User: The target is a PqqD family protein from Planctomycetota.

Target sequence: MSNKQCAFVKRGKNTCRNPAIEGFDFCKSHIDQIDSVLRYKVPDHVRLESSSNELGFIFDANLGHVYYLNTPGTYIFSLMKENKPLPEIVRMVSKRYRVDSTKVLSDFRDFYNNLVDLGLIAKHEAS

Starting nanobody, numbered sequentially: QVQLVETGGGLVQAGGSLRLSCVASGGISSFYYVGWFRQAPGKERDFVAGIVLGDGKTYYQDSVKGRFTISRDNAKNTVYLQMNSLKPEDTAVYYCKAQSYEDDGILSTKDVWGRGTLVTVSS

Predicted structure:
């Protein structure tokens, strides 16, 4: 739990009093708002591949680099390539692996930041 | 420690062929991907071809498709780059790179580079 309060506001009514999830502006109950502020695109040259061991990897066709993924990472990245909304990604991953959605969000944040740092996704931001 | 050694470079006429070899001196059991890269004078190092060691999937830069073939020999722990129909613009130092799975993270990789082998294609 972060010390930050959830930033949810509904037409000038009640600010949510729940603590925000660490690394995000919103609590678990308002997870759909995280998707509205987290914008990214997986470039076409960044490809998700499967290995014979059911492990996945990302191939960057521009750099000729391979990045190995574990099984949950492969699933998460496949959903990101399909442009699934973050609340749906969290729900699907939580259900598939029987992991609390707060843990899924924390893992997604770490994964997202690593992908940005490696240049494997592009933030969709106005300059 | 594990080192990569490239061999097979040399001088060849345009239209000719060369086969480069990449051998891991400490074995390749932890490597899952090998790529070939090249660097011409005054240029950045460019991707040429790559192979996933588990299932044999291959990747090629567009400029070499149909002319270059990457392959491996599991018994010899060797990855080859067969270069056919060579052109003067293929002149470069060719490097192999192996990627290993040594970290516990979601995006685990560790790179090992060879020292390179010079390929010169004369007109």
């Amino acid at each position: 739990m972060s010390n930050k309060q959830c930033a949810f506001v509904k037409r000038g009514k009640n600010t949510c009093r729940n603590p925000a999830i660490e690394g995000f502006d919103f609590c678990k109950s308002h997870i759909d708002q995280i998707d509205s502020v987290l914008r990214y695109k997986v470039p076409d040259h960044v490809r998700l591949e499967s290995s014979s061991n059911e492990l996945g990897f990302i191939f960057d066709a521009n750099l000729g680099h391979v990045y190995y993924l574990n099984t949950p990472g492969t699933y998460i990245f496949s959903l990101m390539k399909e442009n699934k909304p973050l609340p749906e990604i969290v729900r699907m991953v939580s259900k598939r692996y029987r992991v609390d959605s707060t843990k899924v969000l924390s893992d997604f944040r770490d994964f997202y930041n690593n992908l940005v740092d490696l240049g494997l996704i592009a933030k969709h931001e106005a300059s | 420690q594990v080192q990569l050694v490239e061999t097979g470079g040399g001088l060849v006429q345009a239209g000719g062929s060369l086969r480069l070899s990449c051998v891991a001196s400490g074995g390749i059991s932890s490597f899952y991907y090998v790529g070939w890269f090249r660097q011409a004078p005054g240029k950045e190092r460019d991707f040429v071809a790559g192979i996933v060691l588990g299932d044999g999937k291959t990747y090629y830069q567009d400029s070499v498709k149909g002319r270059f073939t990457i392959s491996r020999d599991n018994a010899k722990n060797t990855v080859y780059l067969q270069m056919n129909s060579l052109k003067p613009e293929d002149t470069a130092v060719y490097y192999c790179k192996a990627q290993s799975y040594e970290d516990d993270g979601i995006l685990s990789t560790k790179d090992v580079w060879g020292r390179g082998t010079l390929v010169t294609v004369s007109s």

Expert: All structures and binding outcomes discussed here are computed by a structure prediction model, not measured.

User: What do p.Ile106Val and p.Leu107Trp do together in the binder's CDR3?

Expert: Predicted affinity decreases sharply. In the starting design, our reference, Ile106 touches target Phe111, while Leu107 sits among target Leu69, Phe111, Asn114 and Leu118. The variant cannot be placed reliably, so its contacts are unknown. Valine shortens one side chain and tryptophan greatly enlarges the other, and either could spoil the fit to this mostly hydrophobic patch.

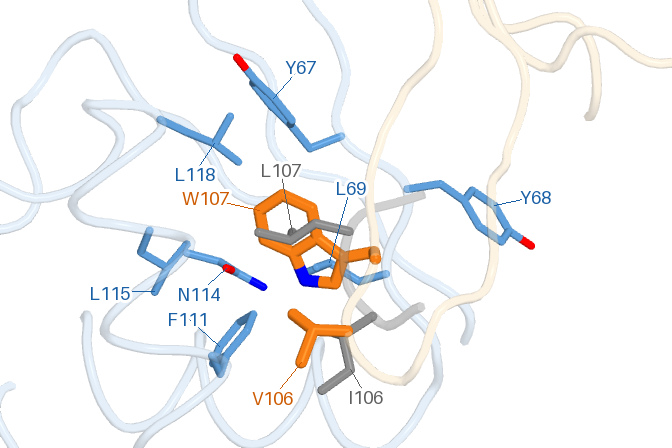
The p.Ile106Val and p.Leu107Trp edits near target Leu69, Phe111, Asn114 and Leu118, with old side chains gray, new ones orange and target residues blue. Here and below, any dashes link polar atoms that lie close in one sampled model; the text follows the consensus of the predictions, so the two can differ.

User: What about p.Val52Trp with p.Ile106Leu?

Expert: This pair is computed to be strongly unfavorable. Binder Val52, in CDR2, only grazes target Phe57 in the reference, and Ile106 meets target Phe111. No dependable binding mode emerges for the variant. Tryptophan is much the bigger change and may not fit, but this variant cannot separate the edits.

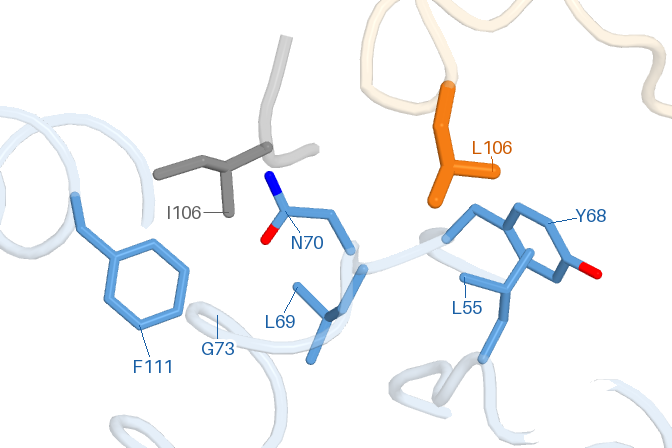
The p.Ile106Leu edit, overlaid on the reference pose, near target Leu69, Asn70, Gly73 and Phe111.

User: How does p.Tyr33His fare in CDR1?

Expert: It brings a large predicted loss. Binder Tyr33 rests against target Val66 and hydrogen-bonds to the backbone of target Gly64. With histidine, the pose becomes uncertain. A plausible inference is that the smaller, more polar ring is a poor partner for the valine's hydrophobic surface.

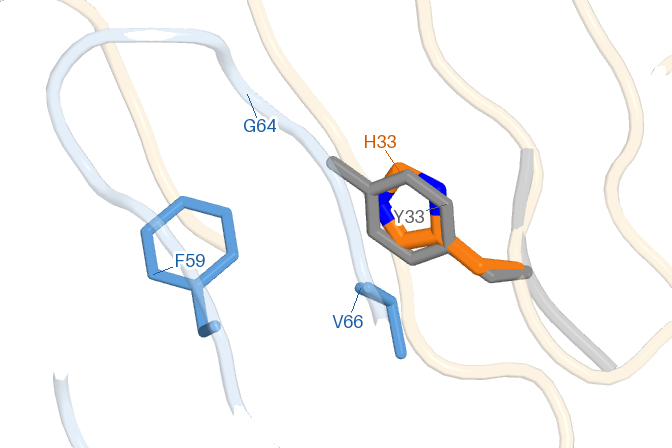
The p.Tyr33His edit, overlaid on the reference pose, beside target Phe59, Gly64 and Val66.

User: And if p.Tyr32Phe accompanies p.Tyr33His?

Expert: Predicted affinity is again far lower than the reference's. Binder Tyr32 lies against target Val66 and Tyr68, but the variant's placement is too doubtful to show what phenylalanine does there. Histidine alone already gives a large predicted loss, so we learn only that Phe32 does not rescue it.

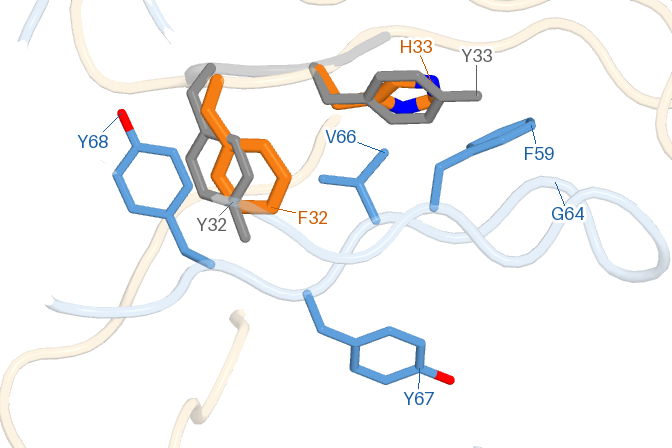
The p.Tyr32Phe and p.Tyr33His edits, overlaid on the reference pose, near target Gly64, Val66 and Tyr68.

User: What happens with p.Tyr101His and p.Asp111Phe in CDR3?

Expert: They are predicted to impair binding. Binder Tyr101 leans on target Tyr68, whereas binder Asp111 has no consistent partner on the target. The variant has no trustworthy pose. Histidine might weaken the aromatic contact, or swapping a charge for a hydrophobic ring might disturb the loop.

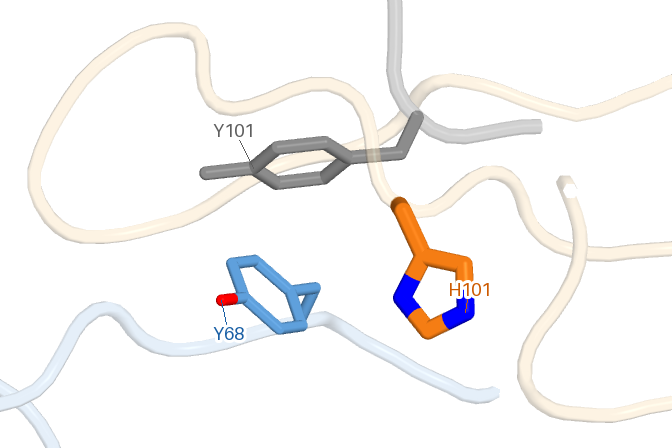
The p.Tyr101His edit beside target Tyr68.

User: What does p.Leu107Trp do alone?

Expert: Predicted affinity decreases steeply, and the model again fails to settle on a binding mode. Binder Leu107 nestles between a target strand, at Leu69, and a target helix, at Phe111, Asn114 and Leu118. The rigid indole is probably too large for that space. This edit could by itself account for the first variant's result, leaving the effect of valine at 106 unknown.

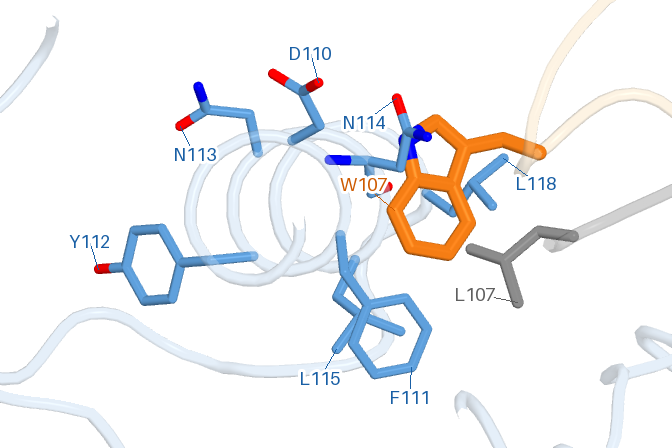
The p.Leu107Trp edit, overlaid on the reference pose, near target Phe111, Asn114, Leu115 and Leu118.

User: And p.Ile106Leu alone?

Expert: It is predicted to improve binding, and this variant becomes the reference. Where isoleucine touches only target Phe111, leucine also reaches target Pro72, Gly73 and Asp107, and its backbone hydrogen-bonds to that of target Asn70. Elsewhere, the binder's framework Phe37 meets target His65, and its Thr109 meets target Leu118.

Leucine branches farther from the backbone than isoleucine, which may let it reach between the target helices while the main chain draws closer. The result also casts suspicion on Trp52 in the earlier pair.

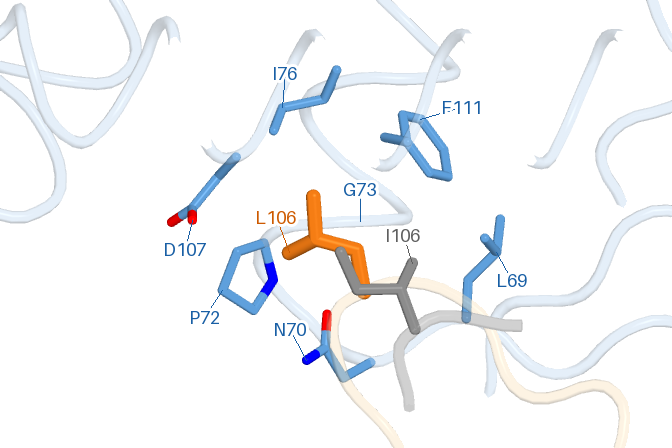
The p.Ile106Leu edit among target Asn70, Pro72, Gly73, Asp107 and Phe111.

User: From there, what do p.Leu106Pro and p.Leu107Ile do?

Expert: The result is a predicted loss, so the reference stays. Binder Pro106 keeps the backbone bond to target Asn70 and the contact with Phe111, but gives up target Pro72, Gly73 and Asp107. Binder Ile107 retains leucine's current partners, target Tyr67, Leu69, Phe111 and Leu115, and adds Leu118, which binder Thr109 no longer touches. Proline's short reach seems the likelier cause, though it is not tested alone.

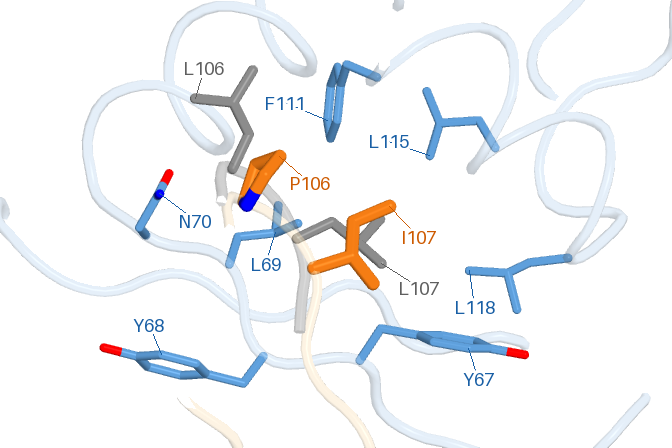
The p.Leu106Pro and p.Leu107Ile edits near target Tyr67, Leu69, Asn70, Phe111 and Leu118.

User: How about p.Tyr32Phe with p.Tyr33Phe?

Expert: Predicted affinity increases, and both edits enter the reference. Binder Phe32 loses tyrosine's hydrogen bond to the target Tyr68 backbone, but stays against Val66 and Tyr68 and gains target Leu55 and Phe57. Binder Phe33 keeps target Val66 without the bond to Gly64. Elsewhere, binder Tyr59 gains a hydrogen bond to target Glu49, Phe37 reaches target Gly64, and Leu107 reaches target Leu118.

Both hydroxyls appear dispensable, and this face of the target seems to suit nonpolar rings, although the credit cannot be divided. Losing the Gly64 bond is therefore unlikely to explain the histidine result by itself.

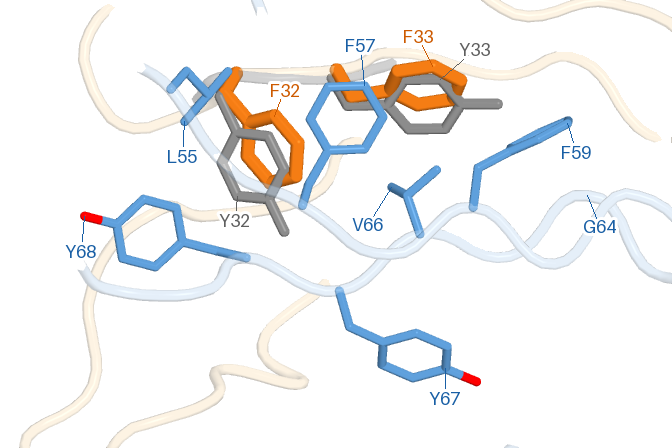
The p.Tyr32Phe and p.Tyr33Phe edits near target Leu55, Phe57, Gly64, Val66 and Tyr68.

User: What comes of p.Tyr59Leu and p.Thr109Val?

Expert: Together they are computed to be highly unfavorable. Binder Tyr59, in CDR2, hydrogen-bonds to target Glu49 and lies against target Phe57 and Phe59. Binder Thr109, in CDR3, touches target Tyr67 and Leu118. The variant yields no reliable pose. Both edits remove a hydroxyl, and leucine also gives up the ring, so losing the Glu49 bond and aromatic contacts is one possible explanation.

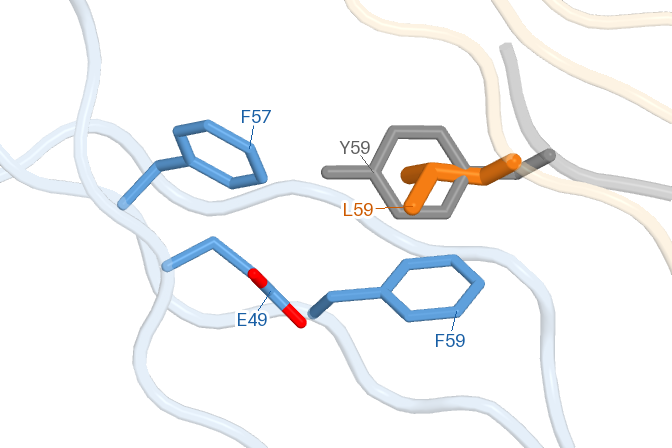
The p.Tyr59Leu edit beside target Glu49, Phe57 and Phe59.

User: What about p.Val52Phe with p.Leu107Ile?

Expert: Predicted affinity is much lower. Binder Phe52 touches target Phe57, just as valine does, while Ile107 keeps target Tyr67, Leu69 and Phe111 but loses Leu118. Farther away, binder Phe32 leaves target Leu55, and target His65 loses both its contact with binder Phe37 and its hydrogen bond with binder Lys97. These scattered losses suggest that the nanobody shifts, perhaps to accommodate the new ring.

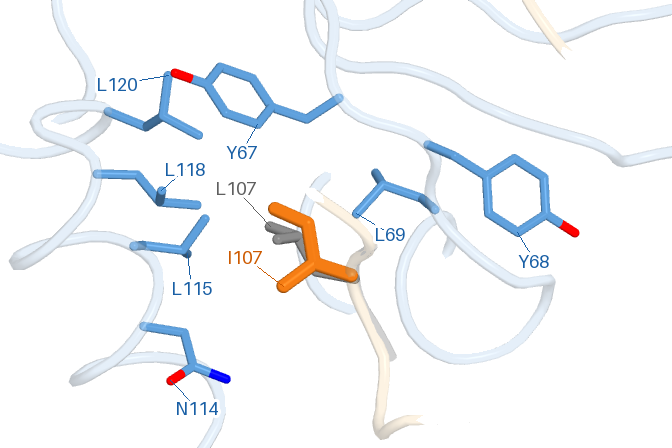
The p.Leu107Ile edit near target Tyr67, Leu69, Leu115 and Leu118.

User: And p.Gln99Thr with p.Leu107Ile?

Expert: This variant gives a predicted gain and becomes the reference, with both edits. Binder Thr99, in CDR3, touches target Val66 as glutamine does, and Ile107 keeps leucine's partners, target Tyr67, Leu69, Phe111 and Leu118. Binder Thr109 gains a hydrogen bond to the target Val66 backbone but leaves Leu118. Binder Tyr59 also loses target Phe57, and binder Ser108 loses some contact with target Tyr68.

These contacts do not clearly explain the gain. The two beta-branched residues might steady CDR3 along the target strand, but neither is isolated. Ile107 is at least tolerated here, which points toward its companion edits in the earlier losses.

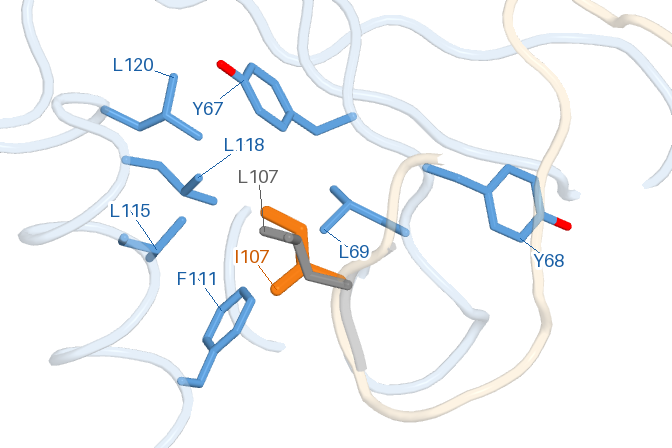
The p.Leu107Ile edit among target Tyr67, Leu69, Phe111 and Leu118.

User: What do p.Val52Phe and p.Asp55Ser do in CDR2?

Expert: They are predicted to impair binding severely. Binder Phe52 extends beyond target Phe57 to Glu49, Phe59 and Val66, while Ser55 drops aspartate's faint contact with target Ser50 and Ser51. Binder Phe37 and Lys97 both lose target His65, with the lysine bonding to the target Gly64 backbone instead. Binder Thr99 also leaves target Val66. The ring's extra contacts may come at the cost of the fit elsewhere.

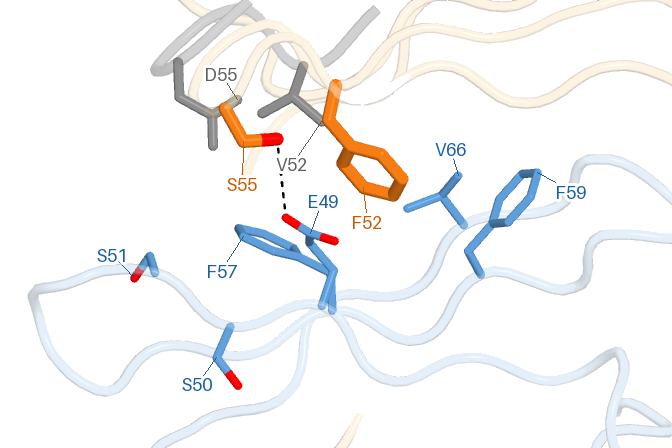
The p.Val52Phe and p.Asp55Ser edits near target Glu49, Ser50, Ser51, Phe57, Phe59 and Val66.

User: What if p.Val52Phe is paired with p.Thr109Ser?

Expert: Predicted affinity decreases. Binder Phe52 again reaches target Glu49, Phe57, Phe59 and Val66. Binder Ser109 stays against target Tyr67 but lacks threonine's bond to the Val66 backbone, even though it still has a hydroxyl. Binder Tyr59 loses contact with target Glu49, and both links to target His65 disappear. Either edit could contribute.

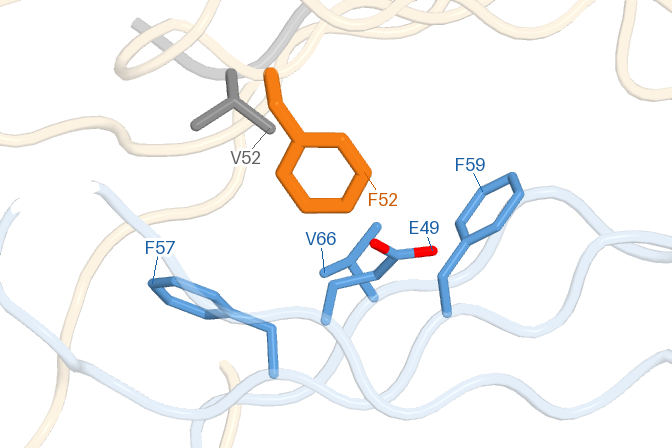
The p.Val52Phe edit among target Glu49, Phe57, Phe59 and Val66.

User: And p.Val52Phe with p.Tyr101Phe?

Expert: The predicted loss is large. Binder Phe101 keeps target Tyr68 and adds Leu55 and Phe57, while Phe52 again spreads from target Phe57 to Glu49, Phe59 and Val66. Yet binder Tyr59 loses contact with target Glu49, Phe37 leaves target His65, and Lys97 switches from His65 to the target Gly64 backbone.

Phe52 is never tested alone, but every variant carrying it has lower predicted affinity and loses the same links to His65. The ring probably acts as a wedge, so Phe101 cannot be judged separately.

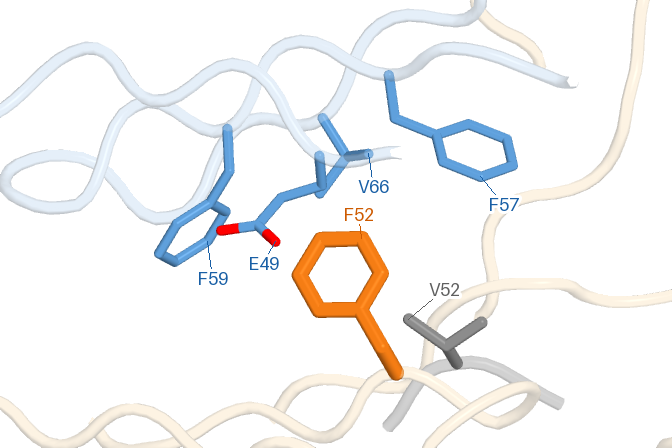
The p.Val52Phe edit beside target Glu49, Phe57, Phe59 and Val66.

User: Which design comes out best overall?

Expert: It is the reference carrying p.Tyr32Phe, p.Tyr33Phe, p.Gln99Thr, p.Ile106Leu and p.Leu107Ile. Its predicted affinity is far higher than the starting design's, though the modelled interface is only moderately confident.

Final sequence: QVQLVETGGGLVQAGGSLRLSCVASGGISSFFFVGWFRQAPGKERDFVAGIVLGDGKTYYQDSVKGRFTISRDNAKNTVYLQMNSLKPEDTAVYYCKATSYEDDGLISTKDVWGRGTLVTVSS

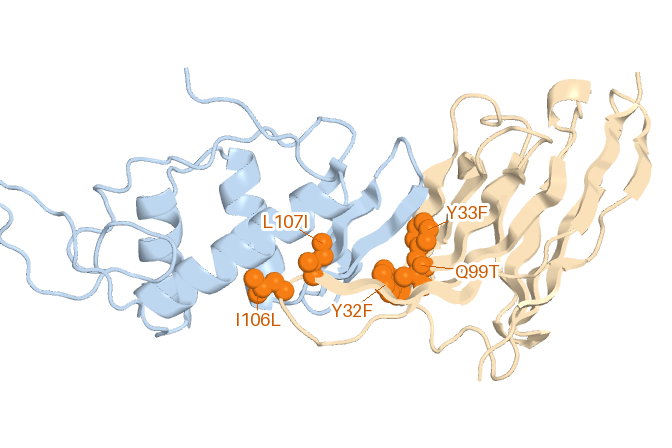
The whole final complex, with the target pale blue, the binder pale orange and side chains that differ from the start as orange spheres.

User: So what does this target want from a binder?

Expert: The predictions favor a CDR3 that runs along the target from Val66 to Asn70, with binder residues 105, 106, 108 and 109 making hydrogen bonds. From there, medium-sized aliphatic side chains reach the helices. Leucine at 106 meets target Pro72, Gly73 and Phe111, and isoleucine or leucine at 107 sits among target Tyr67, Leu69, Phe111 and Leu118.

Over the target's Phe57, Phe59, Val66 and Tyr68, they favor phenylalanines at binder 32 and 33, alongside Thr99 and Tyr101. The framework's Phe37 and Phe47 cover the target stretch from Leu63 to His65. The best design also keeps polar anchors: binder Lys97 bonds to target His65, and target Glu49 takes a salt bridge from binder Lys57 and a hydrogen bond from binder Tyr59.

The predictions argue most directly against histidine at binder 33 and tryptophan at 107. On evidence from paired edits, they also disfavor large rings at 52, where valine appears sufficient, and more tentatively proline at 106 or replacing Tyr59 or Thr109. Extra contacts from a bigger side chain bring no predicted benefit here when the links to target His65 are lost.